Mutations in a minibinder against FMN reductase

A lysine on a strand near the N-terminus stands out at this site on FMN reductase from Pseudomonadota, placing a positive charge beside a surface built mostly from helices and loops. The binder is an 82-residue miniprotein. All structures and outcomes here are computed, and none has been tested by experiment.

Target sequence: MSSALKVVALVGSPTSSATSRTLLLVRHLLEELRERINISVELVELAPIARSLGQALQRSEVEPQVERALATIESAQLLVAAAPVYRGSYPGLFKHLIDFIGLDALVDTPVLLAATGGSERHALVIDHQLRPLFSFLQAHTLPIGVYATPADFDGDRINSAALQARIQLAAERAAGHVAHVAAALPAPLRRIA

Starting binder: NKGLSPKEREEQEEIEKEKAKLKKIYNKLSDKVEKIIKKIPGKEEKRIGKWLLRKARSFVRAGNFDDYLSFIGAFLKEFVLN

Predicted starting complex, target first:
């Protein structure tokens, strides 16, 4: 027995004009996940809350919309965390958002990391910047990550066989991890009687 | 002033009171489920159960009562079925 897995997809672009490729990559990842597991998706975009977030120095100060975004991220059974590359890293406001996540909230939470950047020079942003951030929170970052550049797209479509294959592999690995965890559920949790 | 009329303000205050009431009820239910999870004999199974309940409690904090009820309902149904 299973209900839909709660997938939260965090699109870490702090401006709406910068989100089109990051959001597009996330949408492709979500589509491949839907083909493999039963998911319920909640999308959290940084851009609509960026100004409100930027005004807060601590979580107790955030406006309700930011608190809802944080609580939604914390509720993820699988987190897809994606960010555009800013200055060789994630955006400052992305880090600011993550600074408000509860220290225990993402313990053992599976995280699929993704990033978009202007060139292949920044592909290691996933392993050098994003992964250490979520590993500090004791999240289960999947070893695979997905990096895309503008050259990988033609409008809304993926125009790169290599990127398409990487997205499929990432979705397979994420679905496999979730299935492995579900198979380990004890009889009391799975059937409780 | 795009603010709420006196009637609209009363209605919003009543909605927030109902949300707070539901959060209290659901938190108490989660506390009962926690006691059940603590009695699970396997270490790994107990860890997974605690993790799942942590996510359910986050549903309540997010105001996502439908996802909370879906999780808790499935948990309780399996407990009662046998």
């Amino acid at each position: 027995m299973s209900s839909a897995l709660k997938v939260v997809a965090l699109v870490g672009s702090p401006t709406s004009s910068a989100t089109s490729r990051t959001l597009l990559l996330v949408r492709h990842l979500l589509e491949e996940l839907r083909e493999r597991i039963n998911i319920s998706v909640e999308l959290v975009e940084l851009a609509p809350i960026a100004r409100s977030l930027g005004q807060a120095l601590q979580r107790s100060e955030v406006e309700p919309q930011v608190e809802r975004a944080l609580a939604t991220i914390e509720s993820a059974q699988l987190l897809v965390a994606a960010a555009p590359v800013y200055r060789g890293s994630y955006p400052g406001l992305f880090k600011h958002l993550i600074d408000f996540i509860g220290l225990d909230a993402l313990v053992d939470t599976p995280v699929l990391l993704a990033a978009t950047g202007g060139s292949e020079r920044h592909a290691l942003v996933i392993d050098h910047q994003l992964r250490p951030l979520f590993s500090f929170l004791q999240a289960h970052t999947l070893p695979i990550g997905v990096y895309a550049t503008p050259a990988d797209f033609d409008g809304d479509r993926i125009n790169s066989a290599a990127l398409q294959a990487r997205i499929q592999l990432a979705a397979e690995r994420a679905a496999g991890h979730v299935a492995h965890v579900a198979a380990a559920l004890p009889a009391p949790l799975r059937r409780i009687a | 002033n795009k603010g709420l009329s006196p009637k609209e303000r009363e209605e919003q205050e009543e909605i927030e009171k109902e949300k707070a009431k539901l959060k209290k009820i659901y938190n108490k239910l989660s506390d009962k489920v926690e006691k059940i999870i603590k009695k699970i004999p396997g270490k790994e199974e107990k860890r997974i159960g605690k993790w799942l309940l942590r996510k359910a409690r986050s549903f309540v904090r997010a105001g996502n009562f439908d996802d909370y009820l879906s999780f808790i309902g499935a948990f309780l149904k399996e407990f009662v079925l046998n």

That lysine, target Lys6, forms a salt bridge with Asp67 on the binder's third helix. Most other contacts come from the binder's second helix, where Lys55 hydrogen-bonds to target Thr109 and the backbone of Glu74, Ala76 and Ala105, and Trp51 lies against target Gln77 and Asp108. On either side, binder Arg47 and Arg61 pair with target Asp108 and Glu74, respectively. Each variant is made from and compared with the current lead, initially this design.

1. I40E, in a binder loop, causes a large predicted loss of affinity. Ile40 rests against target Leu189, whereas the glutamate variant cannot be placed reliably on the target. A carboxylate is probably a poor partner for leucine, which offers nothing to make up for the water the charge would shed. The mutation is dropped.

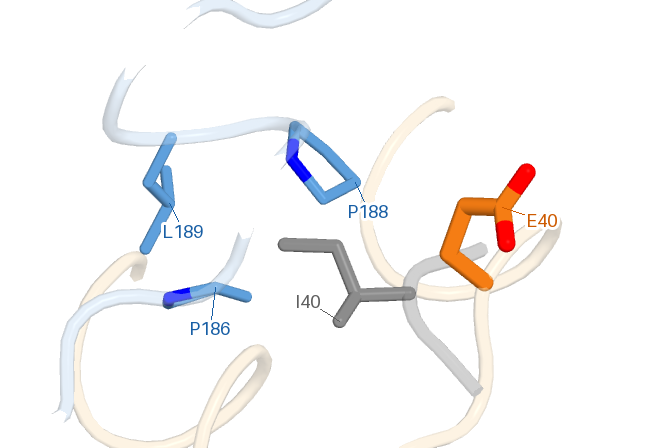
I40E overlaid on the earlier design's pose, with the old side chain gray, the new one orange, and target Pro186, Pro188 and Leu189 blue. Here and below, any dashes link polar atoms that lie close in one sampled model; some don't hold up in repeat predictions, and the text doesn't count them.

2. With D67V, in helix 3, predicted affinity decreases. Valine cannot reproduce the aspartate's salt bridge to target Lys6, and the binding mode becomes uncertain. Loss of the charge pair is the likely cause, and Asp67 stays.

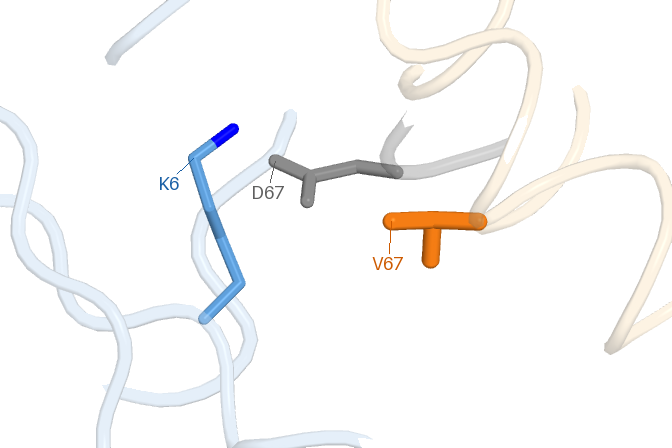
D67V beside target Lys6.

3. R54S, in helix 2, leaves predicted affinity about the same. Arg54 only grazes target Asp104, Ala105 and Val107, and serine has no lasting contact, so there seems little to lose. Elsewhere, binder Phe71 and Ala74 meet target Ile192 and binder Glu78 pairs with target Arg191, without net benefit. The current lead keeps its arginine.

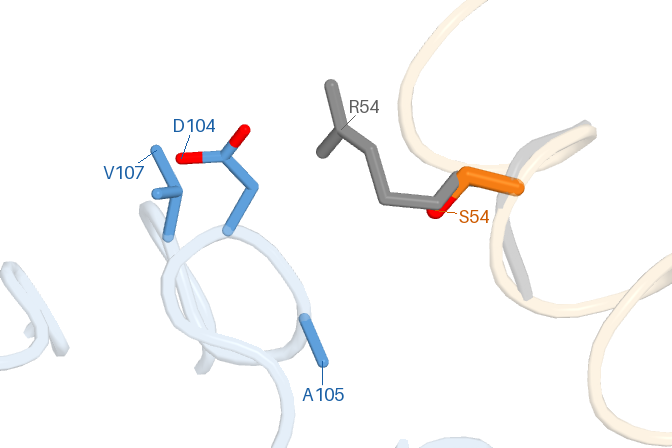
R54S with target Asp104, Ala105 and Val107.

4. D67E makes no appreciable difference to the modelled interaction. Glutamate preserves the salt bridge to target Lys6, while new hydrogen bonds join binder Ser58 to the target's Glu74 backbone and binder Asn64 to target Glu42. Set beside the valine result, this suggests that charge matters more here than side-chain length. Asp67 is retained.

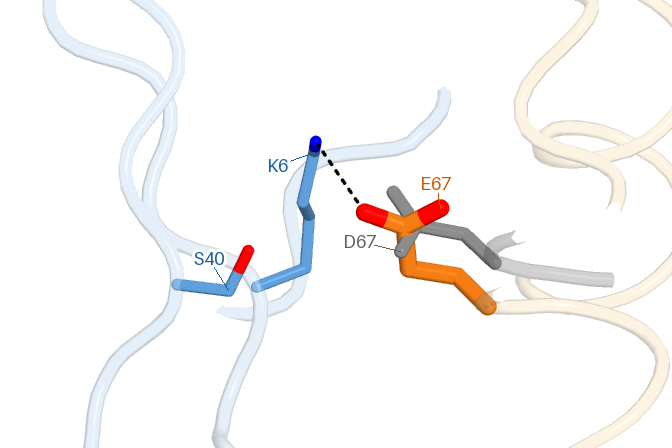
D67E near target Lys6 and Ser40.

5. E78P, late in helix 3, is also predicted to be neutral. Glutamate's contact with target Arg190 gives way to a proline contact with target Pro188, and the same hydrogen bonds from binder Ser58 and Asn64 appear. Proline usually disrupts a helix, but so near the chain's end that may cost little. The mutation is not adopted.

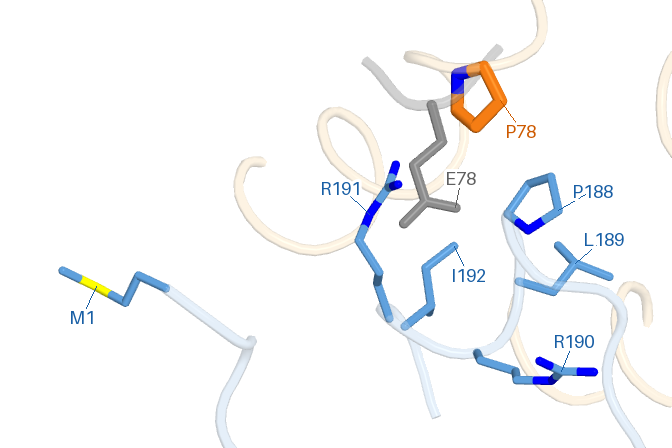
E78P with target Met1 and the stretch from Pro188 to Ile192.

6. F75I, in helix 3, is expected to reduce affinity. Phe75 has no persistent target contact in the current lead, yet the isoleucine variant has no dependable docked position. The contacts do not explain this, though the ring may help hold the binder's own helices together. Phe75 stays.

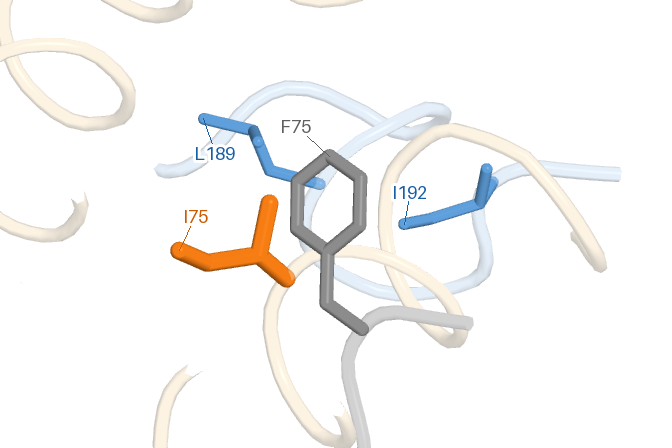
F75I superimposed on the earlier design's pose, near target Leu189 and Ile192.

7. With G63E, in the loop between helices 2 and 3, predicted affinity increases. Glycine makes no stable contact, but glutamate lies along target Arg68 and forms a salt bridge with it. The gain plausibly comes from reaching a positive charge that the binder had left unpaired. This variant becomes the current lead.

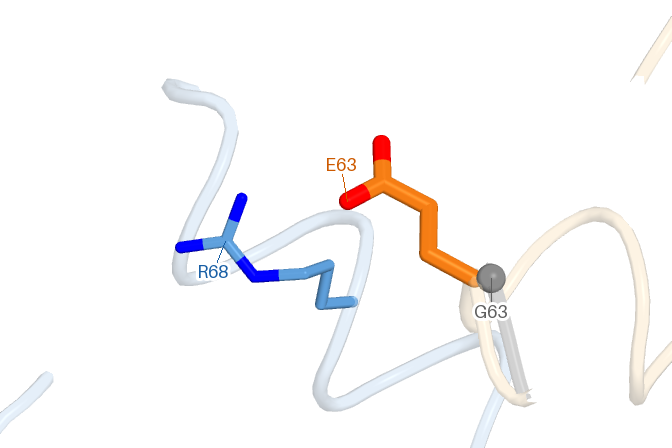
G63E opposite target Arg68.

8. S58A in helix 2 and A74Q in helix 3 together bring a predicted gain. Ala58 sits against target Glu74 and Ser75, as serine did, while binder Gln74 reaches target Ile192 from a previously idle position. Binder Ile48 loses contact with target Ala184, and binder Phe75 gives up a recently acquired contact with target Leu189. Alanine's preference for helices could help, as could glutamine's reach, but their effects cannot be separated. Both are carried forward.

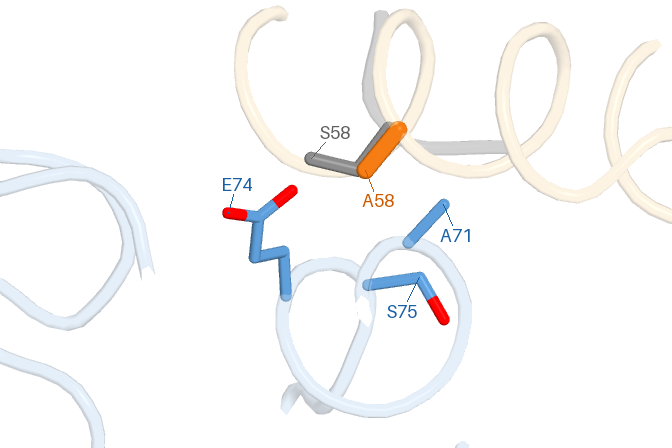
S58A with target Ala71, Glu74 and Ser75.

9. F59S, in helix 2, makes the modelled interaction stronger. Phenylalanine presses against target Lys6 and Ser75, whereas serine just brushes Ser75. Around it, binder Trp51 gains a hydrogen bond to target Thr109, binder Asp67 settles against Lys6, and binder Arg54 shifts from target Ala105 to Asp104, although binder Phe71 leaves target Ile192. The ring may have been crowding a polar patch, keeping its neighbours from seating well. Ser59 joins the current lead.

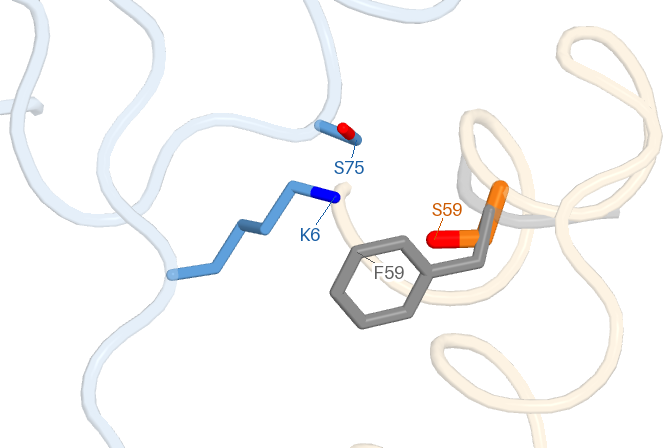
F59S beside target Lys6 and Ser75.

10. K55D, in helix 2, sharply decreases predicted affinity. Lysine donates hydrogen bonds to target Thr109 and the backbone of Glu74, Ala76 and Ala105, while aspartate only skims target residues 74 to 77. Binder Trp51 also loses its hold on target Gln77, Val107 and Thr109. New contacts from Trp51 to target Val181 and from binder Arg54 to target Ala105 do not compensate. A pocket of backbone carbonyls suits a long, positive donor and presumably repels a short acid. Lys55 is kept.

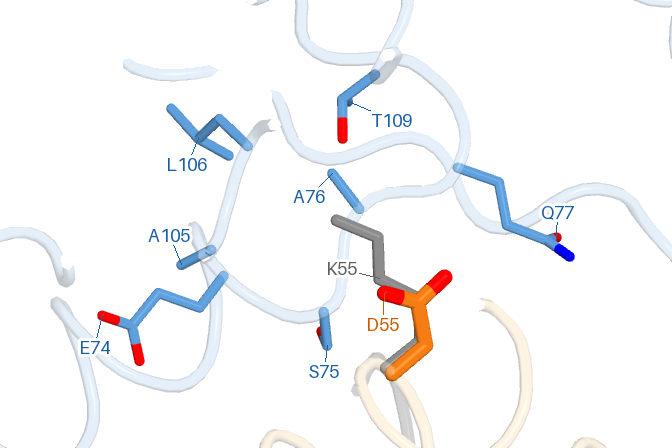
K55D among target Glu74 to Gln77, Ala105, Leu106 and Thr109.

11. After E78S, predicted affinity is essentially unchanged. In the current lead Glu78 leans on target Leu185, and serine makes only a glancing contact with target Leu189. As with proline, the result suggests that this side chain contributes little. The current lead stands.

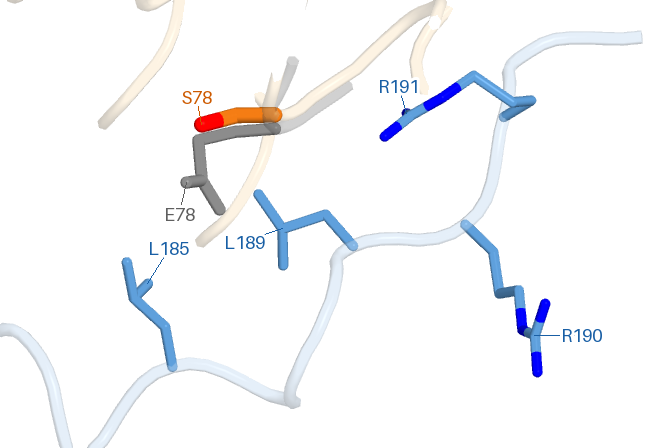
E78S near target Leu185, Leu189, Arg190 and Arg191.

12. D67R and F79L, both in helix 3, make the modelled interaction much weaker. Arg67 hydrogen-bonds to target Ser40 and the Ala4 backbone, but replaces the salt bridge to target Lys6 with a close approach of like charges. Leu79 lacks the contact that phenylalanine made with target Leu189. Binder Phe71 and Gln74 also lose their respective links to target Lys6 and Gln77, and binder Arg54 slips from target Asp104 to Ala105. Charge reversal fits the earlier results at position 67, but either mutation could contribute, and neither is kept.

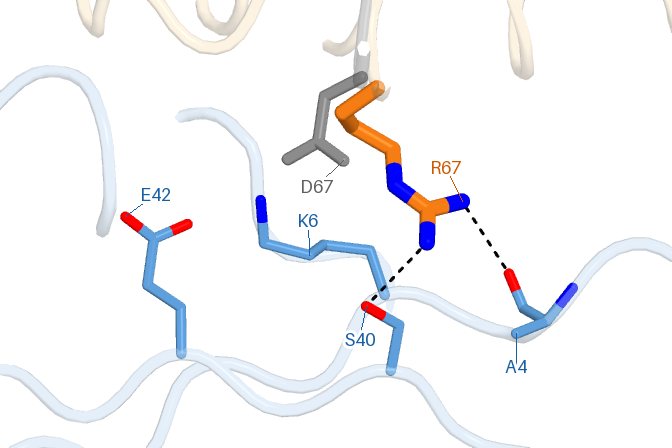
D67R with target Ala4, Lys6, Ser40 and Glu42.

13. R54W gives a predicted loss. Arg54 now lies against target Asp104 and hydrogen-bonds to its backbone. Tryptophan rests on target Ala105 instead, and binder Trp51 loses its bond to target Thr109. Since serine was tolerated here, albeit in an earlier lead, the trouble may be bulk that disturbs Trp51 more than the absence of arginine. The variant is set aside.

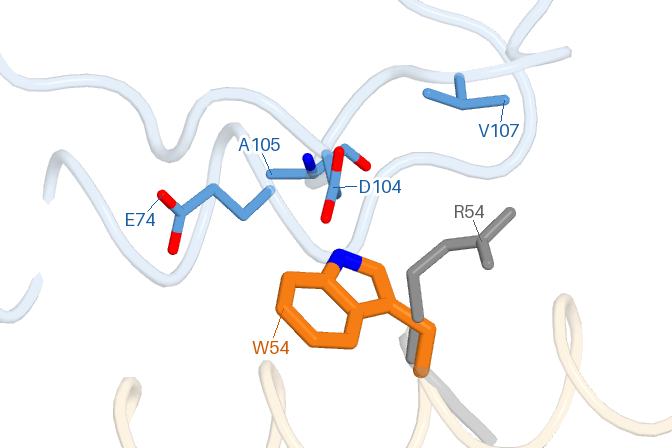
R54W beside target Glu74, Asp104, Ala105 and Val107.

14. F71I, in helix 3, has little effect on predicted affinity. Phenylalanine contacts target Lys6 and Gln77, while isoleucine scarcely reaches Gln77. Binder Asp67 no longer packs closely on Lys6, binder Gln74 loses its hydrogen bond to Gln77, and binder Arg54 picks up target Ala105. The lost contacts appear secondary, perhaps because the salt bridge to Lys6 survives. Phe71 remains.

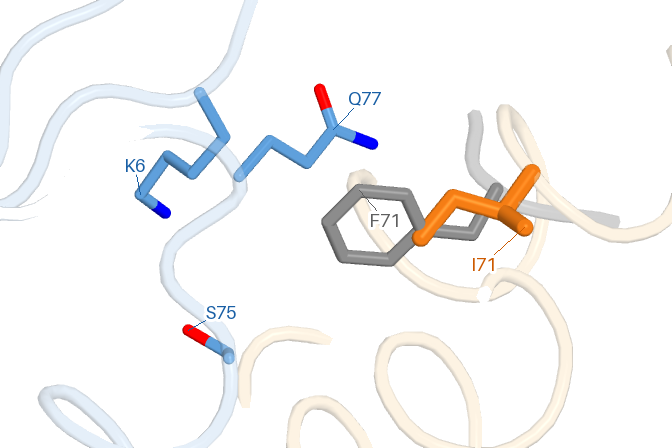
F71I with target Lys6, Ser75 and Gln77.

15. D67H is expected to reduce affinity. Histidine still touches target Lys6 but forms no salt bridge. Binder Trp51 loses its bond to target Thr109, while binder Arg54 gains contact with target Ala105. Removing the aspartate does relieve a like-charge approach to target Glu42, but pairing with Lys6 seems to be worth more. The current lead is unchanged.

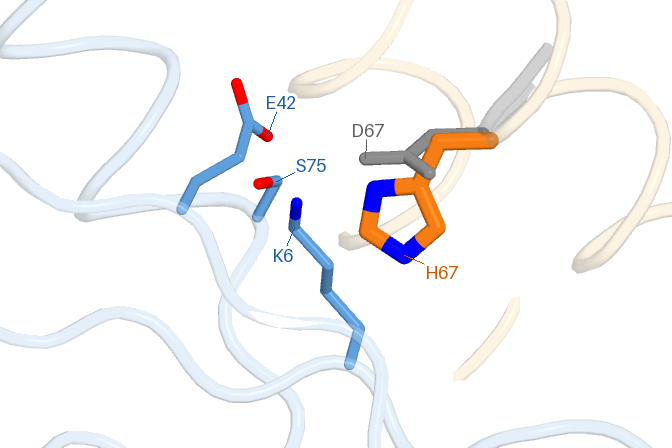
D67H near target Lys6, Glu42 and Ser75.

16. With A58Y, the modelled interaction gets weaker. Tyrosine keeps alanine's contacts with target Glu74 and Ser75 and adds Ala105, but binder Arg61 trades its salt bridge with target Glu74 for one with Glu67. A large ring probably fits badly where the helix runs close to the target, displacing a useful neighbour even as it adds contact. Ala58 stays.

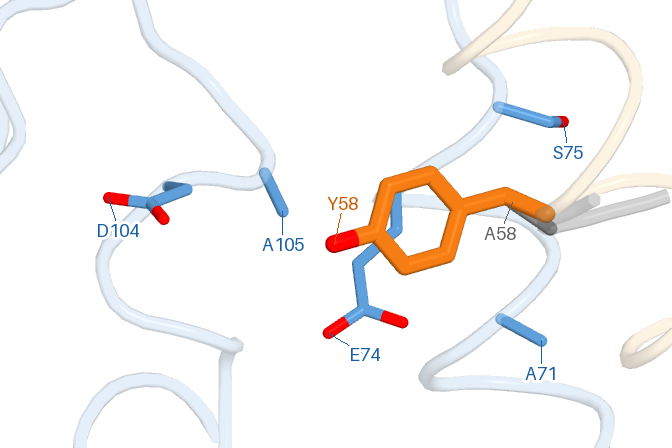
A58Y among target Ala71, Glu74, Ser75, Asp104 and Ala105.

The best design overall is variant 9, which carries S58A, F59S, G63E and A74Q. Its interface is modelled with confidence, and its predicted gain over the start is large.

Final binder: NKGLSPKEREEQEEIEKEKAKLKKIYNKLSDKVEKIIKKIPGKEEKRIGKWLLRKARASVRAENFDDYLSFIGQFLKEFVLN

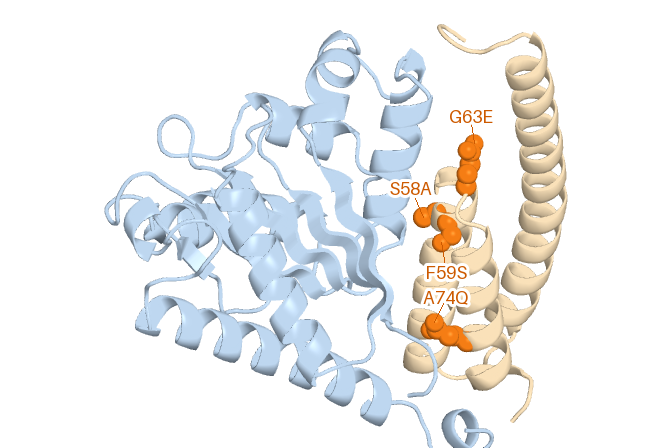
The final complex, with the target pale blue, the binder pale orange and the side chains that differ from the start as orange spheres.

The predictions favor a binder centred on helix 2, with Lys55 donating hydrogen bonds to the target's backbone and Trp51 seated beside target Gln77, Asp108 and Thr109. Complementary charges surround this centre: an acid at binder position 67, either aspartate or glutamate, for target Lys6, and a glutamate at 63 for target Arg68. Binder Arg47 and Arg61 pair with target acids, although they, like Trp51, are never varied.

Small side chains are favored at binder positions 58 and 59, facing target Ser75. Binder Ile40 and Phe75 are best retained even though neither has a steady target contact in the final model, whereas position 71 accepts isoleucine and 78 is permissive. The changes to avoid, on these predictions, are an acid at binder position 40 or 55, a neutral or positive residue at 67, and bulky aromatics at 54, 58 or 59.